# Designing a minibinder against MT2917

The target was the UPF0039 protein MT2917 from Mycobacterium tuberculosis.

Target sequence: MTEALRRVWAKDLDARALYELLKLRVEVFVVEQACPYPELDGRDLLAETRHFWLETPDGEVTCTLRLMEEHAGGEKVFRIGRLCTKRDARGQGHSNRLLCAALAEVGDYPCRIDAQAYLTAMYAQHGFVRDGDEFLDDGIPHVPMLRPGSGQVERP

Starting binder: SEEEEEEREEREALEELVETLAKYGLTGLNAKALRIILKALKYSLGEPITVKEKARRILEILKDPKARKEFMEAFQKFIEDVGHI

This is the structural model for those sequences.
Amino acid sequence: MTEALRRVWAKDLDARALYELLKLRVEVFVVEQACPYPELDGRDLLAETRHFWLETPDGEVTCTLRLMEEHAGGEKVFRIGRLCTKRDARGQGHSNRLLCAALAEVGDYPCRIDAQAYLTAMYAQHGFVRDGDEFLDDGIPHVPMLRPGSGQVERP
Amino acid sequence: SEEEEEEREEREALEELVETLAKYGLTGLNAKALRIILKALKYSLGEPITVKEKARRILEILKDPKARKEFMEAFQKFIEDVGHI
């Protein structure tokens, strides 16, 4: 295991790091998936946004995710998104490593994702449950999922 | 045309593989998602193989219960890194 895990507030990202995170996201979401859309959606530099990534000793970003805060009815709810792994680094558990790190920071707060439908069982292992109807995003099935907050929940 | 026939054959192979994977517990795919996954799947033998051929080889693997079990376990790990949110 040579990749180092980084976690940085958006306001503390330097330009080189931000460039490399966004480069990976564009390579995966736009180029590889052939989906021409404005992948930079204005939320990467919001004050409450955190970026997690893995990098090699040479500084190459191999996996990244974005952790955001949302407020529903005055309550803080986290959202994880933009999780992707560089093509040549797949199959090594990088996504799970970053997901676990982000969820440790989420702690007892509720957390939302829009998961590719074929991964819902994997996200269920992290406590996510389906929270809405399946939908297509660029022709790929997705399911909104919620990891409930740690209120006084009697059962998992 | 040859290109149209190749596209049709690829789609048919992908649709069959989606159904077969669902039969063995991996649900939630469609042909487009599976195509993306198979394009990401590296092949180490030096010859490039098409998405259609990858799908057909996987269908053959899935016929044998022992090979199927090993494949499904490895494939699940792989797709966890291809998938995104």

All structures and binding outcomes here were computed from models, not measured.

## The second helix and the C-terminal tail

The first mutant changed the binder's Lys39 to Tyr, Glu80 to Thr and His84 to Phe. Lys39's backbone had hydrogen-bonded to target Arg87, Glu80 had touched target Met122, and His84 had touched target Phe29 and hydrogen-bonded to target Gln33 and Gln116. Predicted binding was reduced, and the starting binder remained the best design so far. The first two positions kept their contacts, while Phe84 lay against both glutamines without bonding to them, so losing histidine's polar ring was a plausible cause.

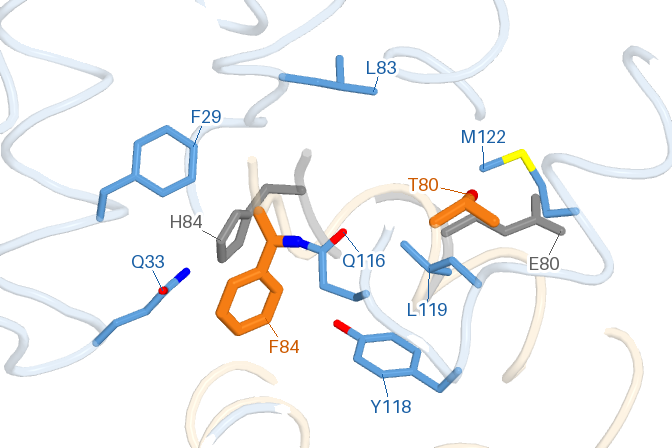
His84 to Phe and Glu80 to Thr (old side chains gray, new orange), with target residues including Gln33, Gln116 and Met122 in blue. Each close-up shows one of several predicted models, with close polar atoms joined by dashes; the description keeps to bonds found in a majority of the models.

Next came Asn30 to Ile, Ala40 to Glu and His84 to Trp. Asn30 had hydrogen-bonded to the backbone of target Gly139, Ala40 had grazed target Glu32, Arg87 and Arg90, and His84 had held the two glutamines. The mutant was far less likely to bind, by the model. It could not be placed reliably, so no contacts explained the loss.

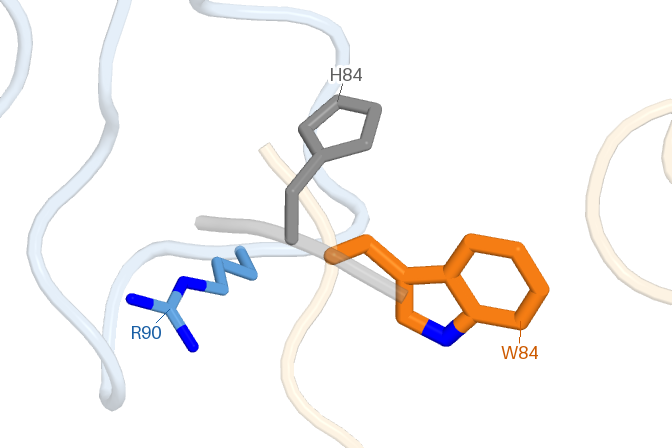
His84 to Trp near target Arg90, with the old binder overlaid on the new pose.

Arg11 to Glu, Lys77 to Asn and Val82 to Leu followed. Arg11 had no lasting target contact, Lys77 had brushed target Gly91, and Val82 had rested on target Arg90. Predicted binding was essentially unchanged. Leu82 only skimmed the target, suggesting that close packing there was dispensable.

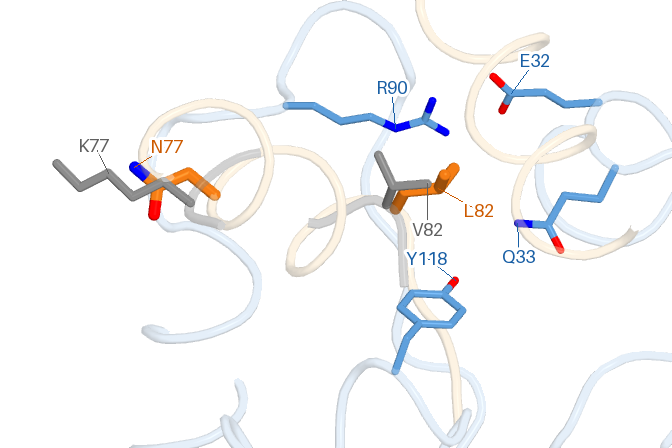
Val82 to Leu and Lys77 to Asn, with target Glu32, Gln33, Arg90 and Tyr118.

Ala40 to Ser was paired with Lys42 to Gly, replacing the lightly engaged alanine and a lysine that formed a salt bridge with target Asp88. The pair was predicted to be harmless but was not kept. Ser40 touched target Arg87 and hydrogen-bonded to target Arg90, perhaps offsetting the lost bridge.

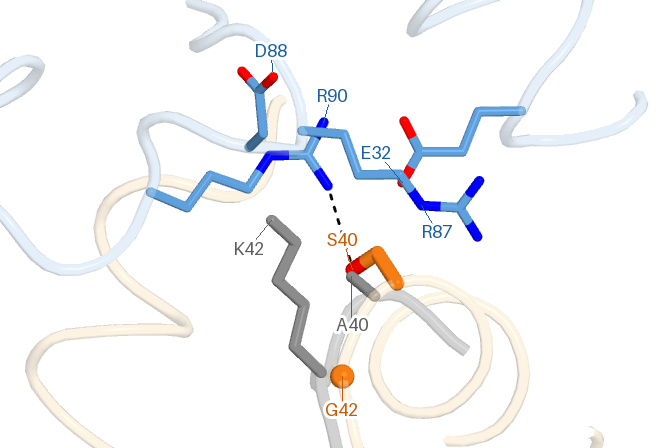
Ala40 to Ser and Lys42 to Gly, with target Glu32, Arg87, Asp88 and Arg90.

Lys39 to Glu and Ala40 to Asp put acids at two positions beside target Arg87. Predicted binding stayed about the same. Asp40 formed salt bridges with target Arg87 and Arg90, but repulsion from target Glu32 and the lost backbone bond at binder position 39 may have cancelled any gain.

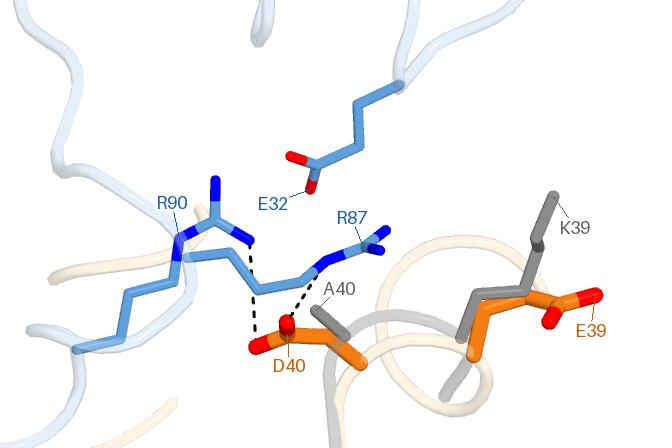
Ala40 to Asp and Lys39 to Glu, with target Glu32, Arg87 and Arg90.

Another mutant combined Ala33 to Pro, Val82 to Tyr and His84 to Gln. Ala33 had sat against target Tyr118 and Ile140, Val82 against target Arg90, and His84 by the glutamines. The combination was predicted to be harmful. Gln84 moved to target Ile113 and Tyr123, while Pro33 and Tyr82 extended their packing. Either the rearranged tail or proline's tendency to strain a helix could have been responsible.

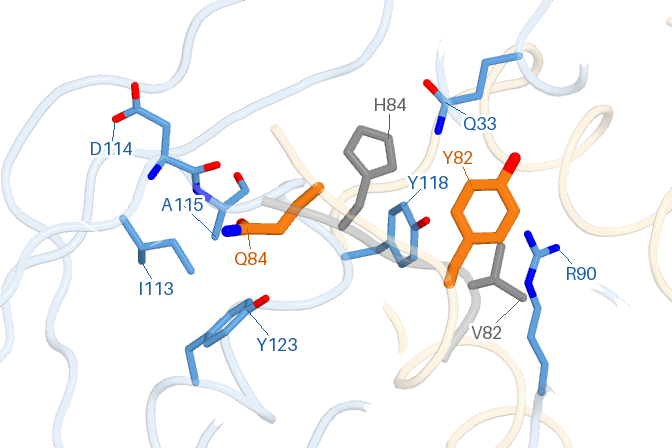
His84 to Gln and Val82 to Tyr, with target residues including Gln33, Arg90, Ile113 and Tyr123.

Lys39 to Glu and Lys42 to Gly then returned with Ile85 to Val. The lysines had engaged target Arg87 and Asp88, while Ile85 had nestled among target Ile80, Leu83, Ile113 and Tyr123. Predicted binding was slightly reduced. Positions 39 and 42 lost their contacts, and Val85 left the hydrophobic patch for target Phe29 and His142. Any of these shifts might have contributed.

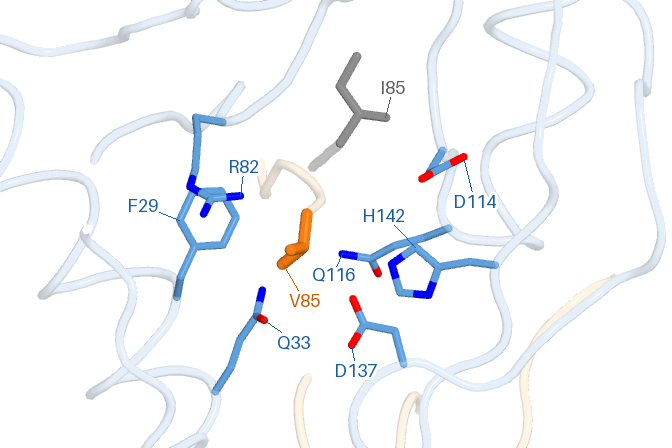
Ile85 to Val, with target residues including Phe29, Arg82 and His142.

Ala40 to Asn, Glu80 to Leu and Val82 to Glu altered residues lying by target Glu32, Met122 and Arg90, respectively. By the model, this mutant was about as likely to bind as the starting design. Asn40 hydrogen-bonded to target Glu32 and Arg87, and Leu80 stayed on the methionine. Glu82 formed a salt bridge with target Arg90, possibly offset by the like charge of target Glu32.

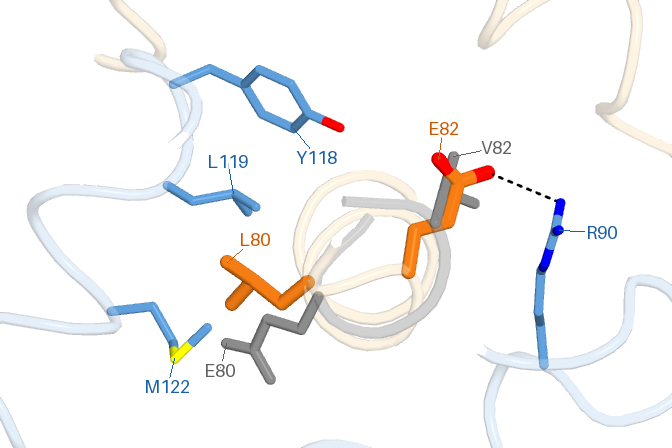
Val82 to Glu and Glu80 to Leu, with target Arg90, Tyr118, Leu119 and Met122.

## The target loops around Gly91 and Gly139

Asp81 to Glu came with His84 to Gln. Asp81 had hydrogen-bonded to the backbone of target Gly91, Gln92, Gly93 and Ser95, and to that serine's side chain; His84 had bonded to the glutamines. The mutant was less likely to bind, by the model. Glu81 still held the loop through a shifted set of bonds, and Gln84 bonded to target backbone instead. A row of backbone amides suits a carboxylate, but glutamate's extra length may have fitted less well.

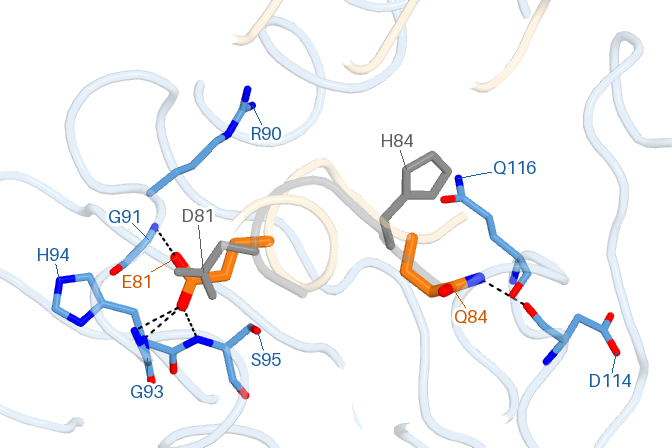
Asp81 to Glu and His84 to Gln, with target residues including Gly91, Gly93, Ser95 and Gln116.

Ile36 to Tyr and Gly83 to Lys were tried together. Ile36 had leaned on target Gln33 and Ile140, and Gly83 had lightly touched target Leu83, Gln116, Tyr118 and Leu119. Predicted binding was greatly reduced. No dependable pose emerged, leaving crowding by the larger side chains as only a guess.

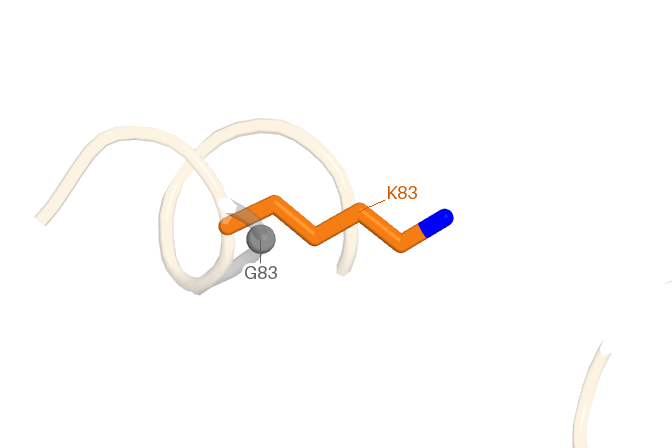
Gly83 to Lys, with the old binder overlaid on the new pose and no target residue close enough to draw.

In Lys32 to Asn with Gln76 to Leu, the old lysine had formed a salt bridge with target Asp138, and the glutamine had grazed target Leu119 and Met122. These replacements were predicted to be harmless. Leu76 made no lasting contact, and Asn32 hydrogen-bonded to the backbone of target Gly139, so the bridge appeared replaceable.

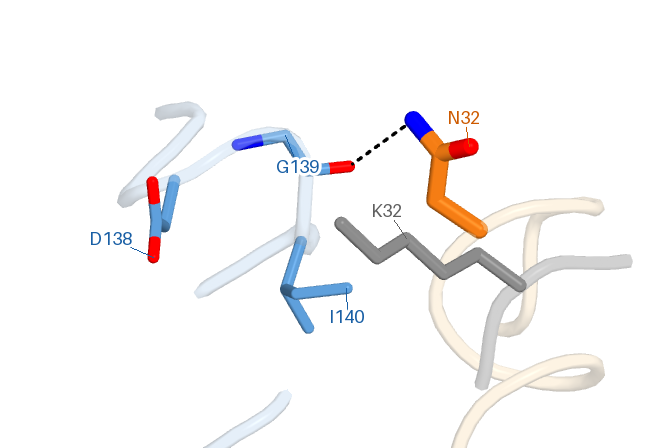
Lys32 to Asn, with target Asp138, Gly139 and Ile140.

Asn30 to Tyr and Asp81 to Asn changed residues bonded to the target's Gly139 and Gly91 loops, respectively. The pair was predicted to be very harmful. The model found no trustworthy placement. Removing the charge that faced the backbone amides was a plausible cause, but so was the bulk of Tyr30.

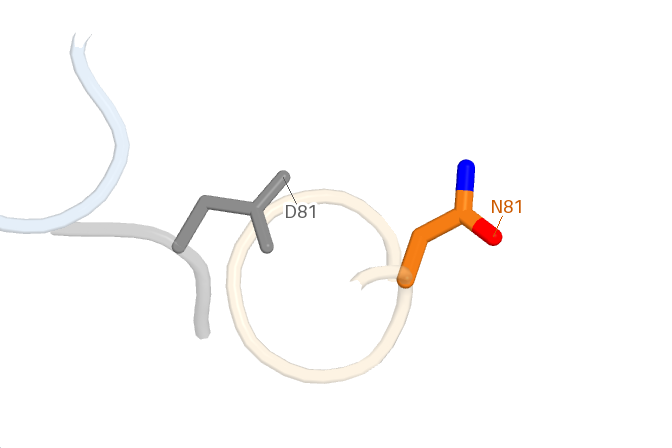
Asp81 to Asn, with the old binder superposed on the new pose and no target residue near enough to show.

## The tail's tip and the interface margins

Ser44 to Arg accompanied Ile85 to His. Ser44 had no stable target contact, whereas Ile85 had occupied the hydrophobic patch around target Ile113. Predicted binding was improved, and this mutant replaced the starting binder as the best design so far. His85 lay against target Phe29, and the backbones of binder Gly83 and His84 gained hydrogen bonds to target Gln33 and Gln116. Since Arg44 stayed unengaged, the reseated tail was the likelier cause. Reaching the phenylalanine seemed insufficient by itself, as Val85 had done that too.

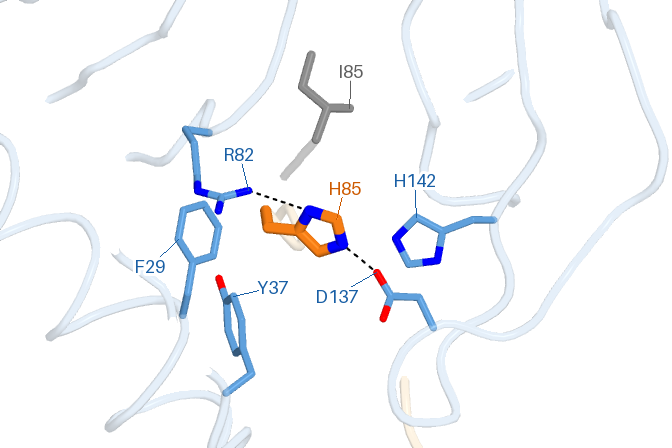
Ile85 to His, with target Phe29, Tyr37, Arg82, Asp137 and His142 and the old binder overlaid on the new pose.

That design then received Ala40 to Ser and Lys69 to Glu. Ala40 had skimmed target Glu32 and Arg90, and Lys69 had no persistent target partner. The result was slightly more likely to bind, by the model, and both replacements were carried forward. Ser40 again hydrogen-bonded to target Arg90, which may have explained the gain, although Glu69 could not be ruled out.

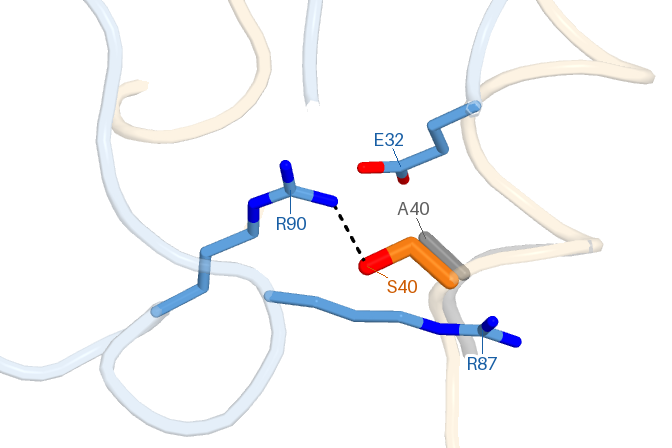
Ala40 to Ser, with target Glu32, Arg87 and Arg90.

Arg11 to Gln and Thr50 to Ser involved residues with no regular hold on the target. Predicted binding was about unchanged, and neither was kept. Both new residues also stayed off the interface, which probably accounted for the lack of effect.

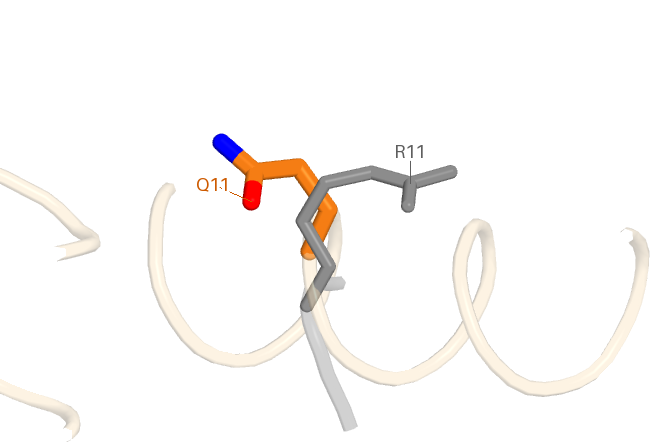
Arg11 to Gln, with no target residue close enough to draw.

Glu5 to Ile, Pro48 to Asp and Thr50 to Ser also changed residues without lasting target contacts. Together they were predicted to be slightly helpful, and the mutant became the best design so far. None of the new residues engaged the target, and small shifts elsewhere did not explain the gain.

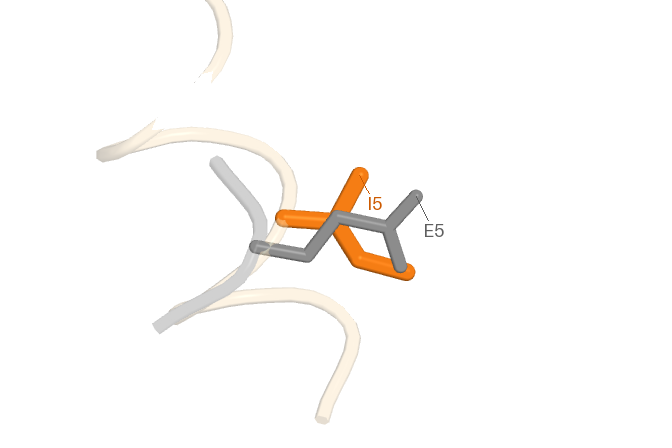
Glu5 to Ile, with no target residue near enough to show.

## The fourth helix and the tail

Lys77 to Tyr, Asp81 to Thr and His85 to Gln were made on that design. Lys77 had rested on target Gly91 and Gln92, Asp81 had bonded to the same loop, and His85 had touched target Phe29, Cys35 and Tyr37. Predicted binding was sharply reduced. The binder shifted, Thr81 merely touched target Gly91, and Gln85 moved to the hydrophobic patch. Losing the carboxylate's bonds probably mattered, though the displaced tip may have too.

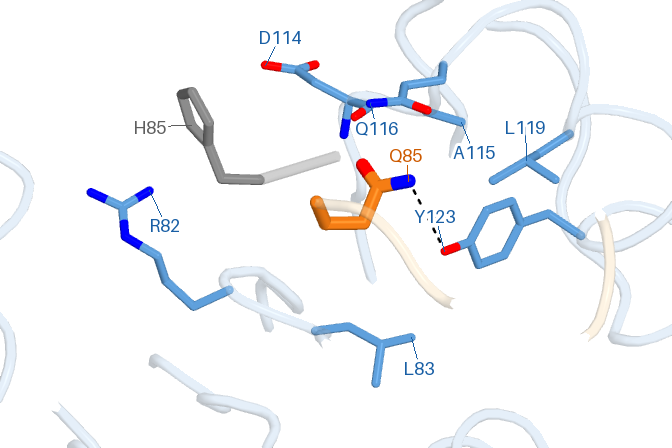
His85 to Gln, with target residues including Leu83 and Tyr123 and the old binder overlaid on the new pose.

Ala33 to Leu was combined with His84 to Thr and His85 to Lys. Ala33 had touched target Tyr118 and Ile140, His84 had lain among target Gln116, Asp137, Asp138, Ile140 and His142, and His85 against target Phe29, Cys35 and Tyr37. By the model, the mutant was far less likely to bind. Leu33 kept the same partners, but Thr84 moved to target Ile113 and Tyr123. Lys85 formed salt bridges with target Asp137 and Asp138, while binder Lys32 lost its own. The new charge pairs apparently could not make up for the histidines' fit, though the bulk of Leu33 may also have contributed.

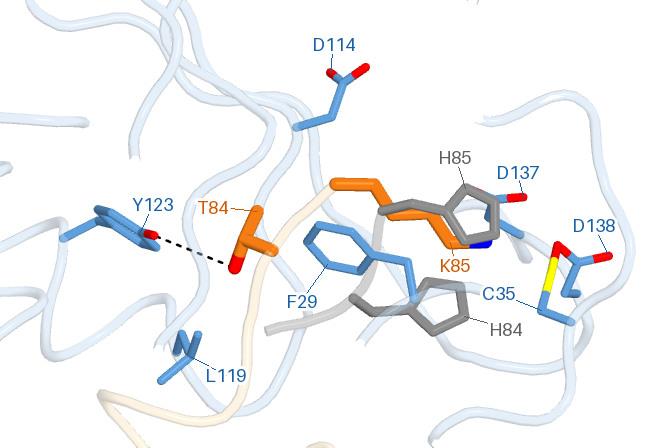
His84 to Thr and His85 to Lys, with target residues including Phe29, Tyr123, Asp137 and Asp138.

## The whole interface

The best design overall carried Glu5 to Ile, Ala40 to Ser, Ser44 to Arg, Pro48 to Asp, Thr50 to Ser, Lys69 to Glu and Ile85 to His. Its predicted binding was greatly improved over the start, with a confidently modelled interface.

Final binder: SEEEIEEREEREALEELVETLAKYGLTGLNAKALRIILKSLKYRLGEDISVKEKARRILEILKDPKAREEFMEAFQKFIEDVGHH

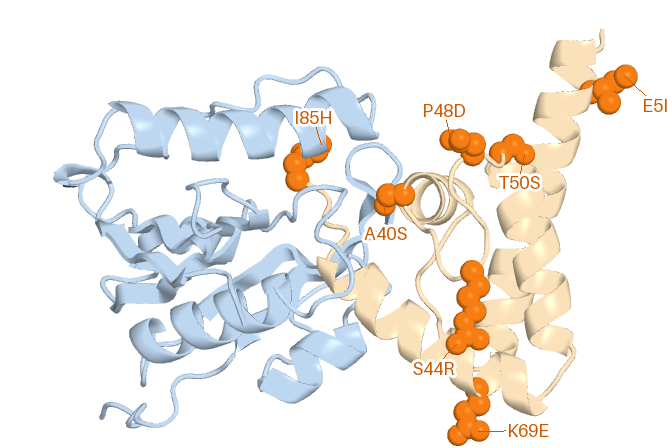
The final complex, with the target pale blue, the binder pale orange and side chains that differ from the start as orange spheres.

The predictions favored a short carboxylate at binder position 81, facing the target backbone from Gly91 to Ser95. They also favored histidines at 84, beside target Gln116, and at 85, against target Phe29 and Tyr37. Nonpolar binder residues Leu29, Ala33, Ile36, Ile37 and Ile79 covered target Tyr118 and Ile140, while binder Asn30 bonded to target Gly139. A small hydrogen-bonding residue suited position 40, beside target Arg90.

Added salt bridges brought no clear predicted benefit. Every mutant that replaced binder Asp81 or His84 fared worse in the model, as did those with bulkier residues at 30, 36 or 83. Those were the changes to avoid, with the caution that none was tested alone.